# Editing an antibody Fv against a transcription regulator

The target was a transcription regulator: MSTDGTSDLLDLLGEARNREILAATSRETLSAKELSEECDVALSTIYRRVDEMVEHDLLVERTRIESDGSHHSVFDANVDRVGVDVGDGTIEVSLHVREDAAERFSRIWSHIRGT

The starting Fv, numbered sequentially along each chain: VH: QVQLVQSGAEVKKPGASVKVSCKASGYTFTRHAIHWVRQAPGQGLEWMGRINPKKGTAKYAPRLQDRVTMTRDTSTSTVYMELSSLRSEDTAVYYCARLGYFARDINSIKDYWGQGTTVTVSS VL: DVVMTQSPLSLPVTLGQPASISCKSSQSLVAGDYGNALNWFQQRPGQSPRRLIYKASKRDSGVPDRFSGSGSGTDFTLKISRVEAEDVGVYYCMQDLEDPDTFGQGTRLEIK

All structures were generated by a model and all effects on binding were predicted from them, so nothing here was measured.

## Variant 1: VL Leu97Val

VL Leu97, in CDR-L3, made backbone hydrogen bonds with target Leu43 and Ser44 and rested against Ser44. In the prediction, the Leu97Val variant looked like a worse binder than the starting design, which remained the running best. The complex could not be placed reliably, but valine branches close to the main chain and may have disturbed those bonds.

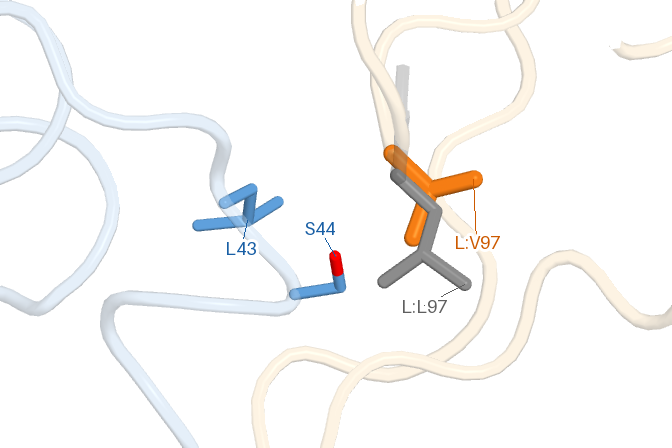
VL Leu97Val near target Leu43 and Ser44, with the old side chain gray, the new one orange and target residues blue. The close-ups each come from a single predicted structure, whose polar contacts are dashed; a bond that most other predictions lack is treated as absent in the text.

## Variant 2: VH Arg104Tyr

VH Arg104, in CDR-H3, formed a salt bridge with target Glu28. Against the target, Arg104Tyr made for a worse predicted binder and was dropped. No dependable pose emerged, though a neutral ring would presumably be a poor substitute for a positive charge beside this glutamate.

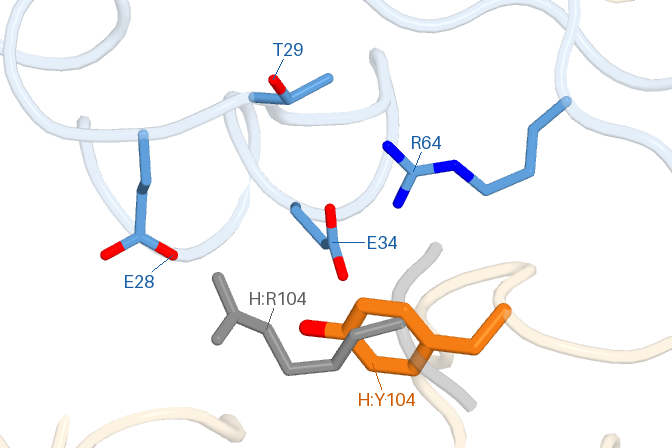
VH Arg104Tyr laid onto the earlier design's pose, with target Glu28, Thr29, Glu34 and Arg64.

## Variant 3: VH Asn52His

In CDR-H2, VH Asn52 hydrogen-bonded to target Asp40 and to the backbone of target Glu37 and Glu38. When Asn52His was introduced into the running best, predicted binding declined, and the asparagine stayed. The histidine's contacts were uncertain; its bulkier ring probably could not reproduce the bonding geometry of the small amide.

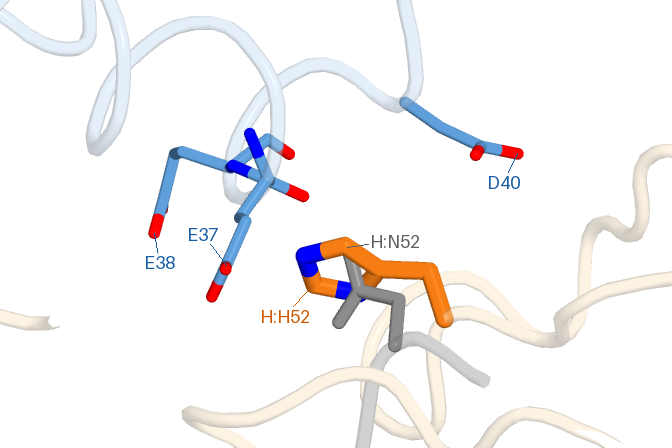
VH Asn52His with target Glu37, Glu38 and Asp40.

## Variant 4: VL Asp96Thr

VL Asp96, in CDR-L3, made a salt bridge with target Lys33. With Asp96Thr, the modelled association seemed to deteriorate, and the edit was discarded. There was no trustworthy structure to inspect, but the simplest reading was that a hydroxyl could not replace the carboxylate as the lysine's partner.

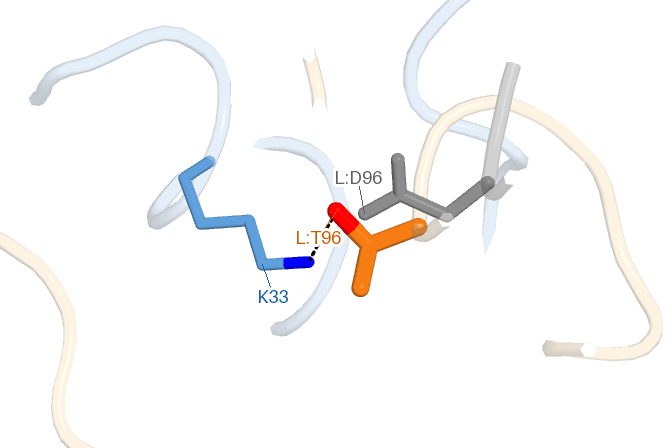
VL Asp96Thr with target Lys33.

## Variant 5: VL Tyr34His

VL Tyr34, in CDR-L1, lay against target Leu43 and Tyr47. Engineered into the running best, Tyr34His tightened predicted binding and was carried forward.

The histidine gave up target Leu43, stayed against Tyr47 and added a hydrogen bond to Asp51. Elsewhere, VL Asp33 no longer sat close to the like charge of target Glu61, and VH Phe102 gained contact with target Glu37. A smaller, polar ring probably suited a helix face that presented an aromatic residue next to an acid.

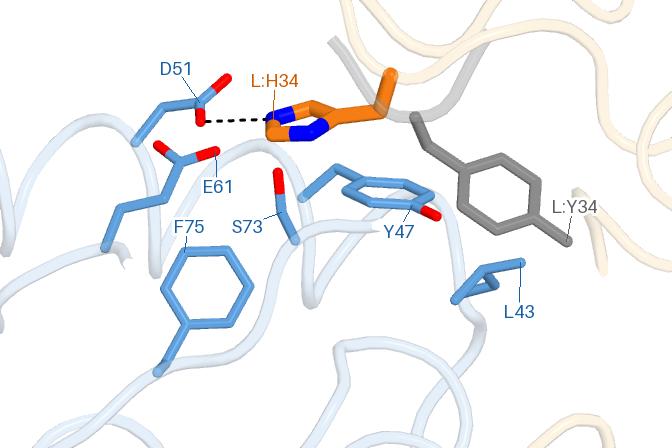
VL Tyr34His with nearby target residues, including Leu43, Tyr47, Asp51 and Glu61.

## Variant 6: VL Asp96Val

In the new running best, VL Asp96 still paired with target Lys33. The Asp96Val variant was predicted to be a far worse binder and was set aside. Its pose was unresolved, but valine would likely have left the lysine facing a group with neither charge nor a side-chain hydrogen bond to offer.

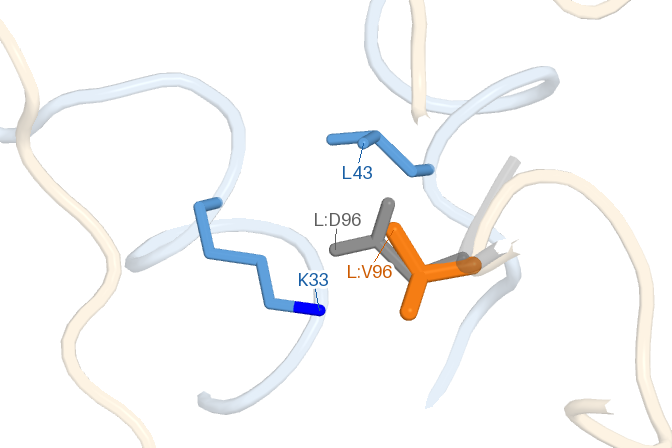
VL Asp96Val laid onto the earlier design's pose, with target Lys33 and Leu43.

## Variant 7: VH Lys55Ser

VH Lys55, in CDR-H2, formed salt bridges with target Glu20 and Asp40 while lying near the positive charge of target Arg17. Lys55Ser made for a much worse predicted binder, so the lysine was retained. The model did not settle on a binding geometry. The result suggested that the salt bridges were worth considerably more than any relief from repulsion by the arginine.

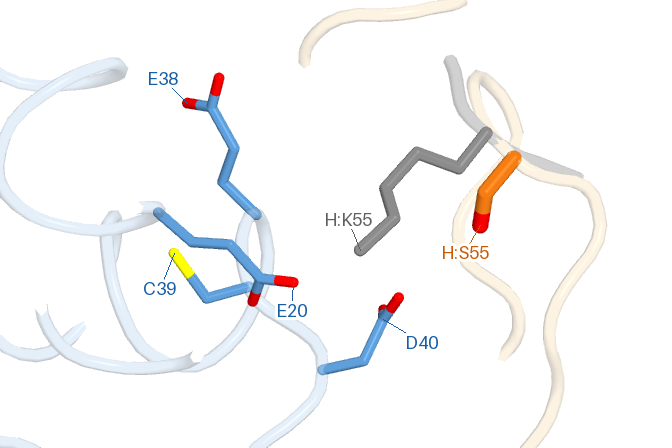
VH Lys55Ser with target Glu20, Glu38, Cys39 and Asp40.

## Variant 8: VH Arg50Asn and VL Asp96Phe

VH Arg50, in CDR-H2, hydrogen-bonded to the backbone of target Val41, and VL Asp96 held target Lys33. When Arg50Asn and Asp96Phe were introduced together, computed binding declined steeply, and neither was kept. No reliable pose was obtained. Asparagine may have been too short to reach that backbone, and phenylalanine removed a charge pair, but their effects could not be separated.

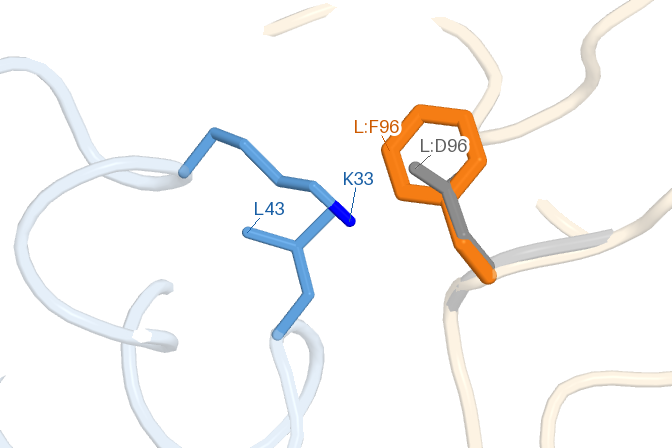
VL Asp96Phe laid onto the earlier design's pose, with target Lys33 and Leu43.

## Variant 9: VH Ala33Val and VL Asp96Leu

VH Ala33, in CDR-H1, sat against target Glu37 and hydrogen-bonded to it through its own backbone, while VL Asp96 paired with target Lys33. With Ala33Val and Asp96Leu, the predicted association deteriorated sharply, and both were dropped. The new contacts could not be established. Valine might have crowded the glutamate, although losing the aspartate could have been enough by itself.

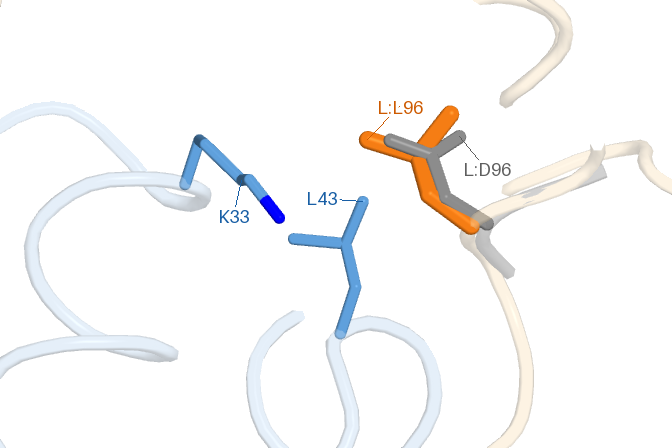
VL Asp96Leu with target Lys33 and Leu43.

## Variant 10: VH Phe102His and VL Asp96Trp

VH Phe102, in CDR-H3, lay across target Lys33, Glu34 and Glu37, sharing the lysine with VL Asp96. Engineered into the running best, Phe102His and Asp96Trp greatly loosened predicted binding and were rejected. The complex was too uncertain to interpret. Every replacement of VL Asp96 had fared badly, which pointed to the lost salt bridge and left the histidine's own effect unknown.

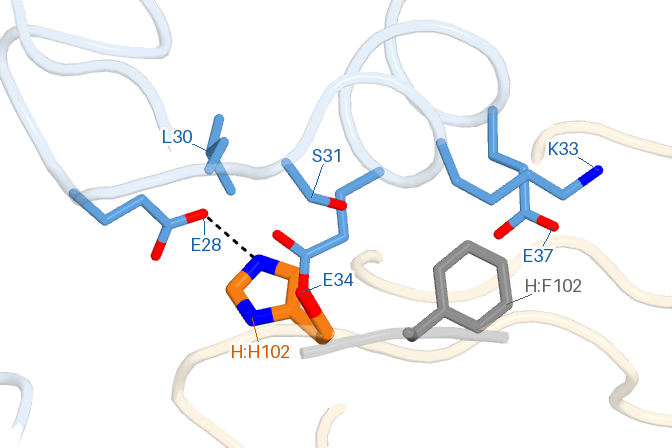
VH Phe102His with nearby target residues, including Lys33, Glu34 and Glu37.

## Variant 11: VH Phe102Gly

This edit removed the VH Phe102 ring from target Lys33, Glu34 and Glu37, with VL Asp96 left in place. The Phe102Gly variant looked like a better binder in the prediction and became the running best.

The glycine only grazed target Ser31, Glu34, Arg64 and His72, while VH Ile106 picked up contact with target Ile112. These contacts did not fully explain the gain. Perhaps a large hydrophobic ring was poorly suited to so charged a surface, or glycine let the loop settle more comfortably.

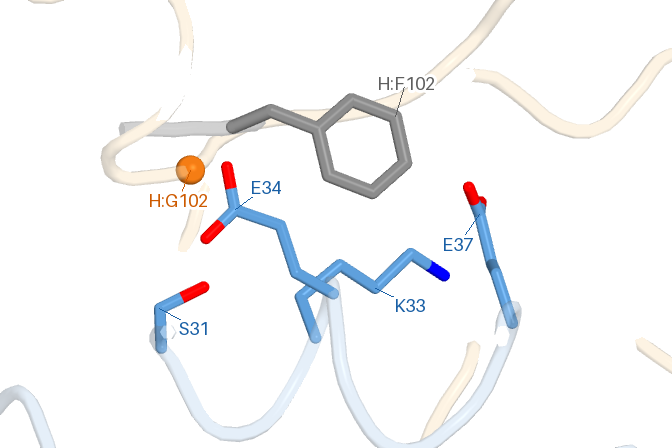
VH Phe102Gly with target Ser31, Lys33, Glu34 and Glu37.

## Variant 12: VL Leu97Tyr

VL Leu97 still bonded to the backbone of target Leu43 and Ser44 and leaned on Ser44. Leu97Tyr made for an essentially unchanged predicted binder, so the leucine stayed.

Tyrosine preserved those contacts and added a backbone hydrogen bond to target Ser44, while VH Ile106 lost touch with target Ile112. Taken with the valine result, this suggested that the position worked mainly through its main chain, tolerating bulk better than branching at the beta carbon.

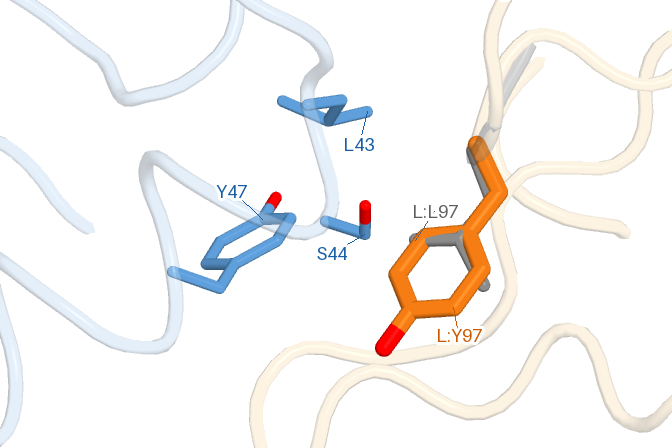
VL Leu97Tyr with target Leu43, Ser44 and Tyr47.

## Variant 13: VH Ala103Pro and VL Val30Leu

The backbone of VH Ala103, in CDR-H3, hydrogen-bonded to target Glu34 and Arg64, whereas VL Val30, in CDR-L1, had no persistent target contact. When Ala103Pro and Val30Leu were introduced, predicted binding improved, and both were carried forward.

The proline exchanged those hydrogen bonds for packing against target Thr29, Leu30, Ser31 and Val74. The VH Tyr101 backbone gained a hydrogen bond to target Ser31, VL His34 settled against target Asp51, and VL Leu97 reached target Tyr47, although VH Ile106 lost target Ile112. Proline may have stiffened the loop in a shape that fitted this patch. VL Leu30 still made no steady contact, but it could have acted indirectly, so neither edit could be credited alone.

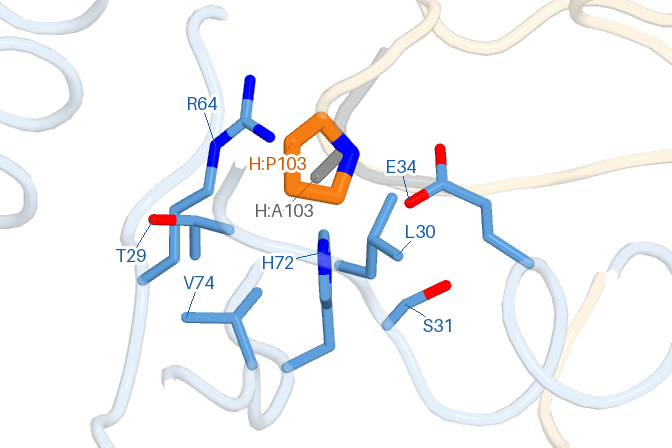
VH Ala103Pro with nearby target residues, including Thr29, Leu30, Ser31 and Val74.

## Variant 14: VL Arg59Lys

VL Arg59, in CDR-L2, had no lasting contact with the target. With Arg59Lys, the modelled association seemed to hold, and the running best was left as it was. The lysine merely brushed target Asp68, so this charge-preserving swap probably lay too far toward the rim to matter.

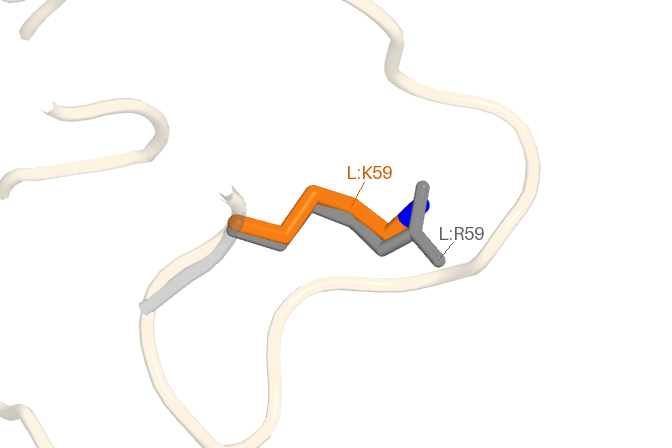
VL Arg59Lys, with no target residue close enough to be drawn.

## Variant 15: VH Leu99Phe and VL His34Tyr

VH Leu99, in CDR-H3, made only glancing contact with target Lys33 and Glu37. VL His34 rested against target Tyr47 and Asp51 and hydrogen-bonded to the latter. Engineered into the running best, Leu99Phe and His34Tyr greatly loosened predicted binding, and neither was adopted.

The phenylalanine found no steady partner, and the tyrosine lay against target Lys33 and Leu43, without the bond to Asp51. VL Asp33 again approached target Glu61, and VH Pro103 lost target Leu30 and Ser31. New contacts of VH Tyr101 with target Glu37 and VL Ala31 with target Leu43 evidently did not compensate. Undoing variant 5 probably contributed, though the phenylalanine may also have displaced CDR-H3.

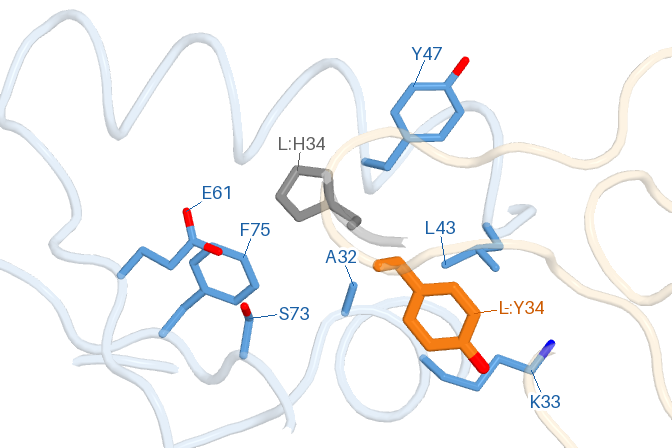
VL His34Tyr with nearby target residues, including Lys33, Leu43, Tyr47 and Glu61.

## The final design

The best design overall was variant 13, carrying VH Phe102Gly, VH Ala103Pro, VL Val30Leu and VL Tyr34His. It was predicted to bind far better than the start, with moderate confidence in its modelled interface.

Its sequence: VH: QVQLVQSGAEVKKPGASVKVSCKASGYTFTRHAIHWVRQAPGQGLEWMGRINPKKGTAKYAPRLQDRVTMTRDTSTSTVYMELSSLRSEDTAVYYCARLGYGPRDINSIKDYWGQGTTVTVSS VL: DVVMTQSPLSLPVTLGQPASISCKSSQSLLAGDHGNALNWFQQRPGQSPRRLIYKASKRDSGVPDRFSGSGSGTDFTLKISRVEAEDVGVYYCMQDLEDPDTFGQGTRLEIK

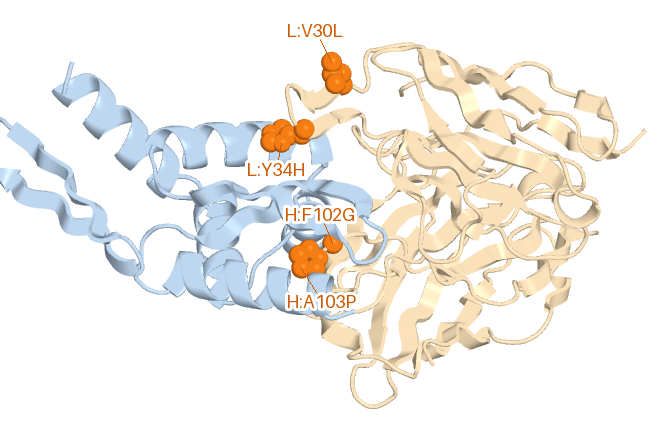
The final complex, with the target pale blue, the binder pale orange and side chains that differ from the start as orange spheres.

## What this target wanted from a binder

The predictions favored matched charges: an acid at VL 96 for target Lys33, and long basic side chains at VH 55 for target Glu20 and Asp40 and at VH 104 for target Glu28 and Glu38. They also preferred a compact amide at VH 52, beside target Asp40. VH Arg31, Arg50 and Lys54 extended this polar network, although their individual contributions were not tested.

In CDR-H3, the predictions favored glycine over an aromatic ring at VH 102, followed by proline against target Thr29 to Ser31, though the proline was only tried alongside VL Val30Leu. At VL 34 they favored a small polar ring able to engage both target Tyr47 and Asp51. At VL 97, either leucine or tyrosine preserved the backbone bonds to target Leu43 and Ser44.

The edits to avoid, by these predictions, were those that neutralized the salt bridges, especially a hydrophobic residue at VL 96, along with histidine at VH 52, valine at VL 97 and a return to tyrosine at VL 34.